The target is formate dehydrogenase from Methylophaga aminisulfidivorans.

Target sequence: MSLNQVETLVKMLNQITANNTAYETNEAAERVANHITRFWARSMKEDLQEYVEAGGDDLSPVSEMAANIVINNMKEKTPATA

Starting antibody Fv, numbered sequentially along each chain: VH: QVQLQESGPGLVKPSETLSLTCTVSGGSVSSGNYNWGWIRQPPGKGLEWIGSIDSNGVPLYNPSLKSRVTISVDTSKNQFSLKMNSMTAADTAVYYCAREKGYDDDDDDYYPGLPFEYWGQGTLVTVSS VL: QSALTQPPSVSGAPGQRVAISCTGSSANIGMGTAVHWYQQLPRTAPKLLIYGNDKRPSGVPDRFSGSQSGTSASLVITGLQPEDEADYFCQSNDLSLNAYVFGTGTKVTVL

Co-folded model of the target and the binder:
Amino acid sequence: MSLNQVETLVKMLNQITANNTAYETNEAAERVANHITRFWARSMKEDLQEYVEAGGDDLSPVSEMAANIVINNMKEKTPATA
Amino acid sequence: QVQLQESGPGLVKPSETLSLTCTVSGGSVSSGNYNWGWIRQPPGKGLEWIGSIDSNGVPLYNPSLKSRVTISVDTSKNQFSLKMNSMTAADTAVYYCAREKGYDDDDDDYYPGLPFEYWGQGTLVTVSS
Amino acid sequence: QSALTQPPSVSGAPGQRVAISCTGSSANIGMGTAVHWYQQLPRTAPKLLIYGNDKRPSGVPDRFSGSQSGTSASLVITGLQPEDEADYFCQSNDLSLNAYVFGTGTKVTVL
């Protein structure tokens, strides 16, 4: 994972949350987390998890809430394998 | 198999609001993990992304247009829509609706920024008095 | 203003190779955002031709190929055919403008 890729993810997440200021904070975070869970590639979500768990601090408050929801969903999900 | 069709007025007076609708067939605006976009093209010129919206109503707008654009989804009609306020002659363009290709769980490619996979035929909107 | 620059036109004879550059910046292609390419035949909607820098959707002939390096991307057409005469646009995500951005467009003429 390059620094450019991590910086890109952080900027994208902050952009998405900035488009959702019409909602209350908890609802905005849940809506954005659902978007990321459904629309981001697995490797992007894994890189976001690594960034947050390493103590990354360039996420807005709503973005950090959304990221934590995504990360919790990943920890609960184990795909069935053939 | 998914088809998109723009509808709305072809002529808008200056300062008025453009309202366009995209009707989706062969698929559902509310099912699947897709974003739905609006793109415009002034005659003889290039393409400009206006904004996109996901199936749950989470929007992303081009900041250059954000102050006067609203995109919405109507799941009961299987449609998504564009409203653009304060139209001027510079807004004369062909307006396209499109579906963005989504990331899926099996896609290991890392490419922020989604392509527009299916496009409507486009509708010309002329802004003239 | 467009963040991605393309040559206004390129031309070639049938069977020849043409290449179309898409020049971006550190705010878009240089940040690792993917480049997508569209073909627009006269008086029609754009059609997705290449996505994710180098992937072809089903139905796109393998004589179309894409690549990306640094802050630029390239679309190559080998074995040029008369039906390839069209406008071609690149697209990427610009993280400074907070927008999807398209290239200025390139007209391919088949001689």

All structures and binding outcomes here are computed predictions, not measurements.

## Candidate 1

Is the heavy-chain P59→K / light-chain N93→Q variant worse at binding than the starting design?

Prediction: No, it is far better, and both mutations carry forward. The start has no reliable pose. Now the K59 backbone in CDR-H2 hydrogen-bonds to target N20, while Q93 in CDR-L3 grazes target M12. This pair alone cannot apportion the credit.

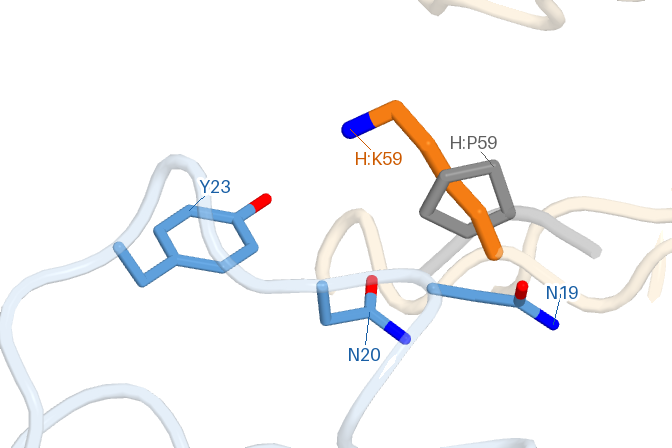
Heavy-chain P59→K, old side chain gray and new orange, with target N19, N20 and Y23 in blue. Only one of the repeated predictions is pictured each time, with dashes for its possible hydrogen bonds; the text counts only contacts that most of the models share.

## Candidate 2

How does heavy-chain L60→V compare in affinity with the best design so far?

Prediction: It matches closely and is not kept. Leucine in CDR-H2 packs against target I16 and H35; the shorter valine only brushes them. New bonds to target R38 may offset this.

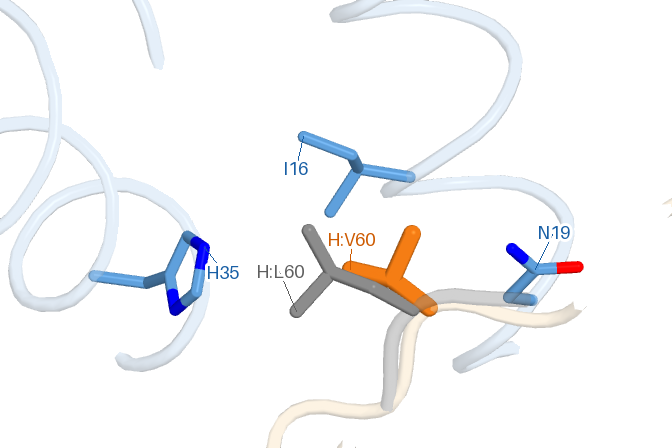
Heavy-chain L60→V with target I16, N19 and H35.

## Candidate 3

Does heavy-chain Y34→W / light-chain Q93→D reduce binding?

Prediction: Yes, greatly, so both are dropped. Position 34 in CDR-H1 still skims target F39, and position 93 target M12, which explains little. Added bulk or charge may disturb CDR-H3, which loses backbone bonds to target R38 and R42.

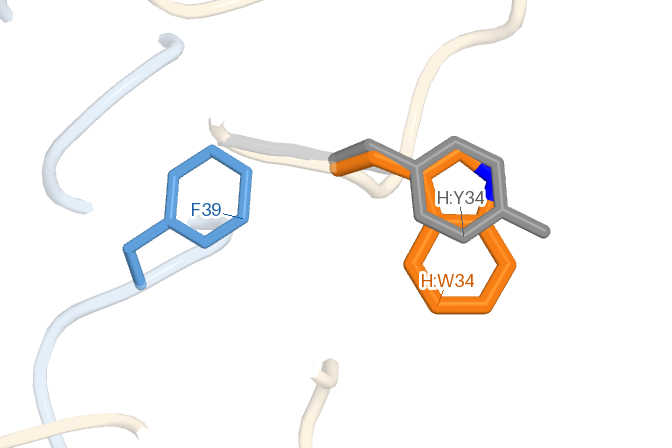
Heavy-chain Y34→W with target F39.

## Candidate 4

Could heavy-chain D54→P / Y103→F weaken the interaction?

Prediction: Yes, severely; no credible pose remains, and neither is kept. D54 in CDR-H2 had hydrogen-bonded to target H35, and Y103 in CDR-H3 had rested against target F39, W40 and A41. Proline removes a carboxylate and constrains the backbone, while phenylalanine removes a hydroxyl; either could be responsible.

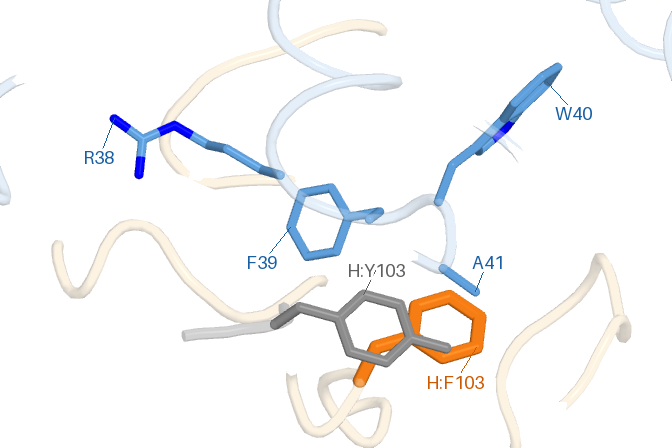
Heavy-chain Y103→F with target R38, F39, W40 and A41.

## Candidate 5

Any binding penalty from heavy-chain K59→P?

Prediction: Yes, a large one, so lysine stays. Proline lies against target N19, but the backbone bond to target N20 disappears, as do neighboring contacts with target Y23 and V32. Proline's rigidity and missing amide hydrogen may matter in this setting.

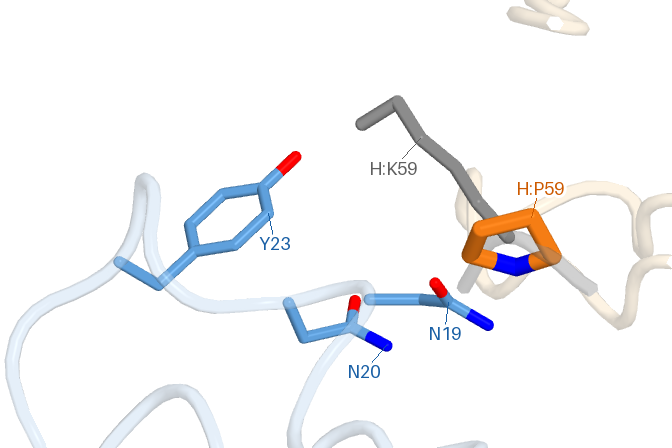
Heavy-chain K59→P with target N19, N20 and Y23.

## Candidate 6

Evaluate heavy-chain N35→L / E117→Q: better binder, worse binder, or equivalent?

Prediction: Better binder, and both carry forward. N35 in CDR-H1 touched target F39; leucine reaches target H35 too, plausibly offering both rings a better nonpolar surface. Position 117 in CDR-H3 makes no lasting contact either way, but losing its charge could also contribute.

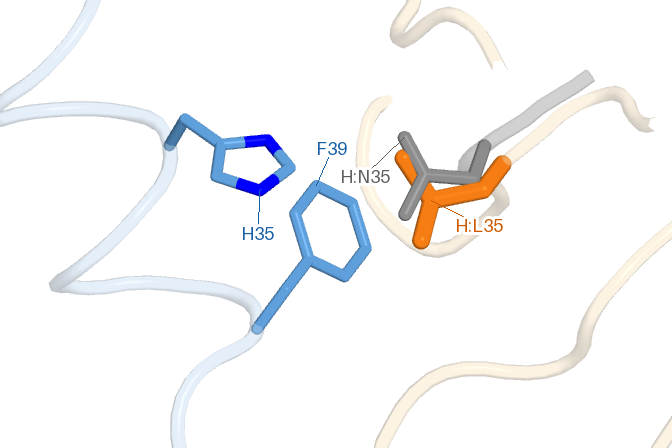
Heavy-chain N35→L with target H35 and F39.

## Candidate 7

Is the heavy-chain K59→Y / P112→L variant worse at binding than the best design so far?

Prediction: No, it is equivalent and is not adopted. Tyrosine keeps the bond to target N20 and adds bonds to the target's N19 and A22 backbone. Position 112 in CDR-H3, formerly against target A41 and M44, now meets target Q5, T8, L9, M12 and M44. The pose shifts and contacts elsewhere are lost, perhaps canceling these gains.

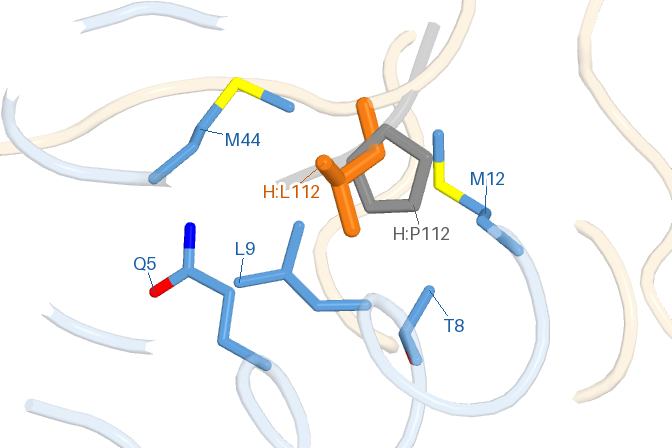
Heavy-chain P112→L with target Q5, T8, L9, M12 and M44, the old binder overlaid on the new pose.

## Candidate 8

How does heavy-chain Y110→F compare in affinity with the best design so far?

Prediction: About level, so tyrosine stays. Y110 in CDR-H3 packs against target R42 and S43 and bonds to S43 through its backbone. Phenylalanine only grazes S43, suggesting those contacts are dispensable.

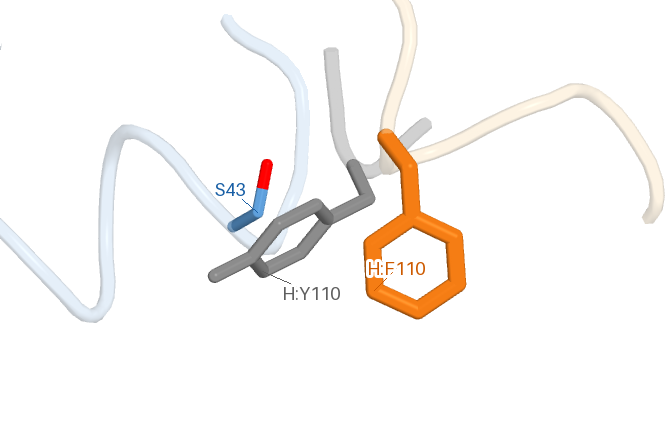
Heavy-chain Y110→F with target S43, the old binder overlaid on the new pose.

## Candidate 9

Does heavy-chain Y61→W / light-chain L95→F reduce binding?

Prediction: No, binding holds, though neither is kept. Either ring at 61 in CDR-H2 rests on target N19. F95 in CDR-L3 still touches target T8 and reaches target M44, but loses leucine's backbone bond to T8, apparently an even trade.

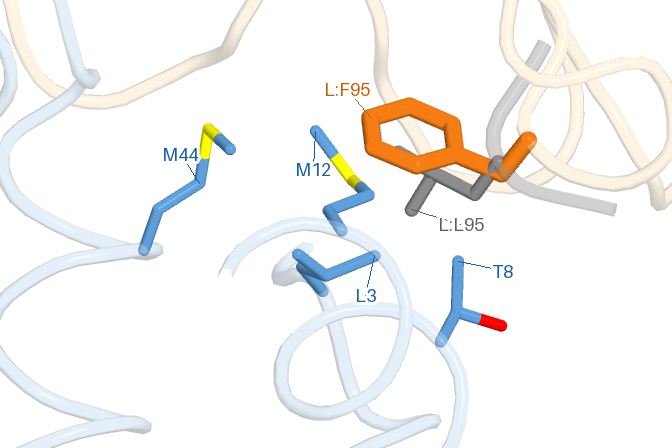
Light-chain L95→F with target L3, T8, M12 and M44.

## Candidate 10

Could heavy-chain V58→P / light-chain L95→Q weaken the interaction?

Prediction: Yes, it likely does, and both are discarded. V58 in CDR-H2 fits against target R31, V32 and H35. Proline swaps R31 for target I16, and heavy-chain D54 loses its bond to H35. Q95 adds target M12 but loses the backbone bond to target T8. A reshaped CDR-H2 may be the cause, though neither mutation is isolated.

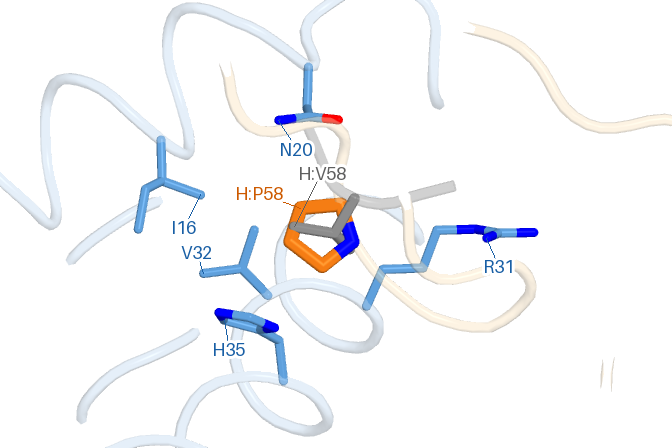
Heavy-chain V58→P with target I16, N20, R31, V32 and H35.

## Candidate 11

Any binding penalty from heavy-chain K59→P / D109→N?

Prediction: None, and no bonus, so neither is retained. Proline again trades the target N20 bond for packing against target N19. Neutral N109 in CDR-H3 loses the salt bridge to target R42 but keeps the backbone bond. Proline's cost thus seems to depend on context: L35, Q117 or N109 may cushion it.

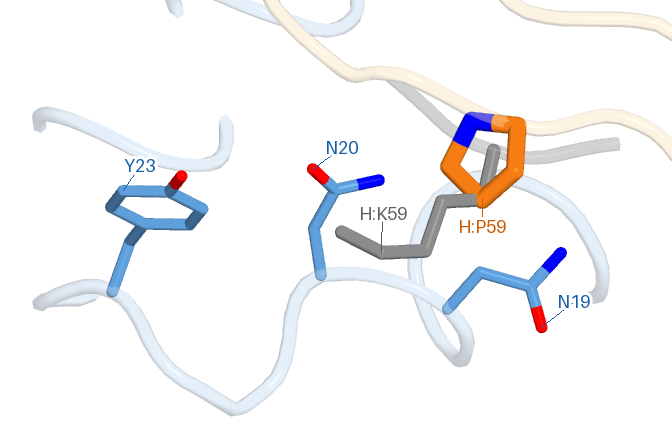
Heavy-chain K59→P with target N19, N20 and Y23.

## Candidate 12

Evaluate heavy-chain V58→Y / D109→N: better binder, worse binder, or equivalent?

Prediction: A far worse binder, with no dependable pose; both are dropped. Because N109 was tolerated in candidate 11, suspicion falls on tyrosine, probably too bulky for valine's place among target R31, V32 and H35.

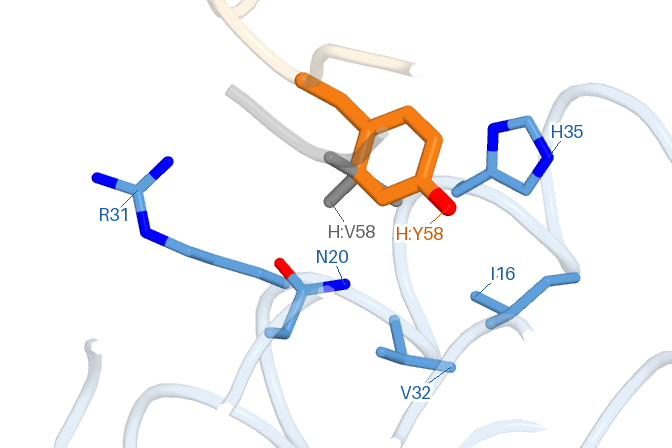
Heavy-chain V58→Y with target I16, N20, R31, V32 and H35.

## Candidate 13

Is the heavy-chain Y61→G variant worse at binding than the best design so far?

Prediction: No, it is equivalent, and tyrosine stays. Glycine gives up the packing against target N19, and heavy-chain K66 loses its bond there too. With tryptophan also tolerated, this position seems to contribute little.

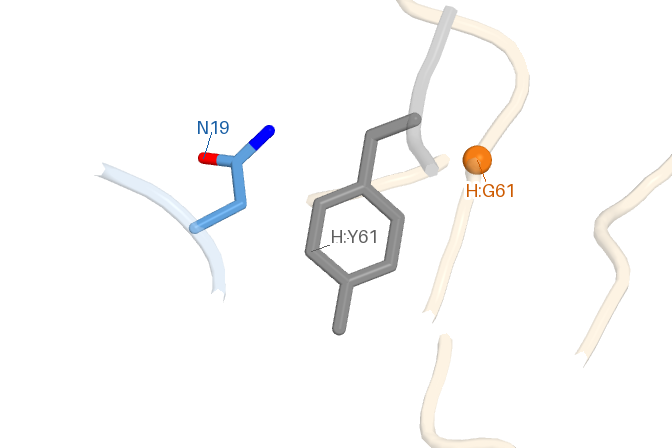
Heavy-chain Y61→G with target N19.

## Candidate 14

How does heavy-chain Y111→F / light-chain S96→A compare in affinity with the best design so far?

Prediction: It matches closely and is set aside. Either ring at 111 in CDR-H3 only skims target A41. Position 96 in CDR-L3 goes from brushing target K11 to bonding with it through the backbone. Neither hydroxyl appears essential.

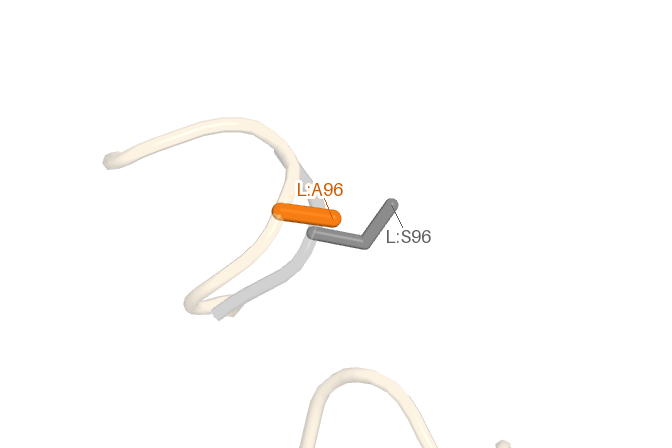
Light-chain S96→A, with no target residue near enough to draw.

## Candidate 15

Does heavy-chain Y103→R reduce binding?

Prediction: No, it greatly increases it, and arginine carries forward. Tyrosine packed against target F39 and A41. Arginine keeps A41 and hydrogen-bonds to the F39 backbone, where a carbonyl at the helix end plausibly suits a long, positively charged donor. Heavy-chain S55 also gains a bond to target R38, while heavy-chain D109 releases target R42.

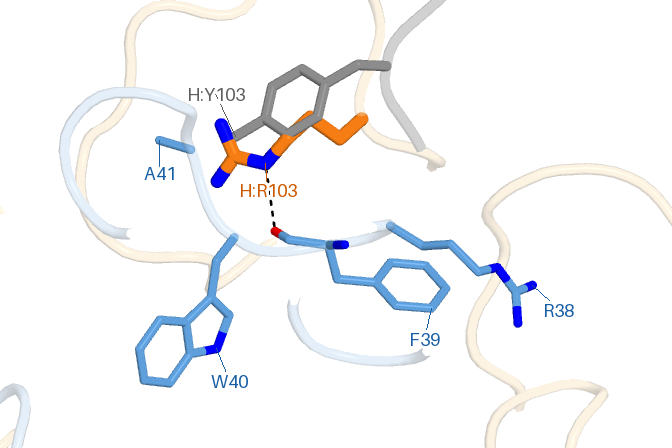
Heavy-chain Y103→R with target R38, F39, W40 and A41.

## Candidate 16

Could heavy-chain G57→I weaken the interaction?

Prediction: Yes, it likely does, so glycine stays. Both residues bond to target Y23 through the backbone, so contacts do not explain the loss. A branched side chain may strain this CDR-H2 turn.

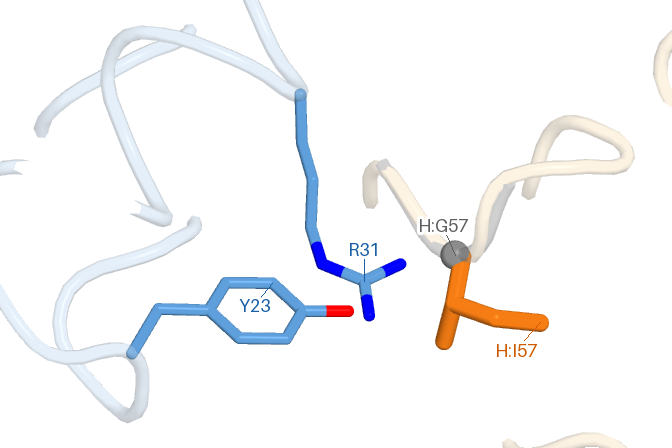
Heavy-chain G57→I with target Y23 and R31.

## The resulting design

The best design is candidate 15, carrying heavy-chain N35→L / P59→K / Y103→R / E117→Q and light-chain N93→Q. It has a confident modeled interface and is predicted to bind far better than the start.

Final sequence: VH: QVQLQESGPGLVKPSETLSLTCTVSGGSVSSGNYLWGWIRQPPGKGLEWIGSIDSNGVKLYNPSLKSRVTISVDTSKNQFSLKMNSMTAADTAVYYCAREKGRDDDDDDYYPGLPFQYWGQGTLVTVSS VL: QSALTQPPSVSGAPGQRVAISCTGSSANIGMGTAVHWYQQLPRTAPKLLIYGNDKRPSGVPDRFSGSQSGTSASLVITGLQPEDEADYFCQSQDLSLNAYVFGTGTKVTVL

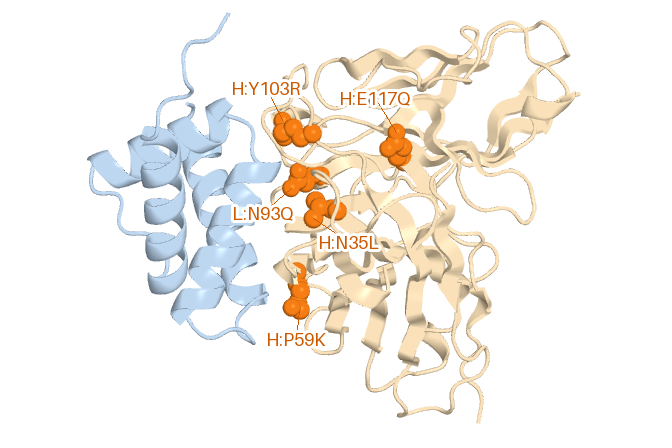
The final complex, target pale blue and binder pale orange, with side chains changed from the start as orange spheres.

## What this target wants

The predictions favor a binder centered on the target helix bearing H35, R38 and F39. On the heavy chain, that means arginine at 103 to bond with the F39 backbone, nonpolar L35 against H35 and F39, and D54 and S55 as polar partners for R38. Only arginine's benefit is isolated among these.

Along CDR-H2, they favor flexible G57, compact V58 and a non-proline residue at 59, whose backbone can bond to target N20. Heavy-chain 60, 61 and 109–112 and light-chain 96 appear more forgiving, and extra contacts there bring no predicted gain.

They disfavor branching at heavy-chain 57 and, less certainly because partner mutations were present, bulk at 58 or proline at 54 or 58. The pairing of heavy-chain W34 with light-chain D93 is also best avoided.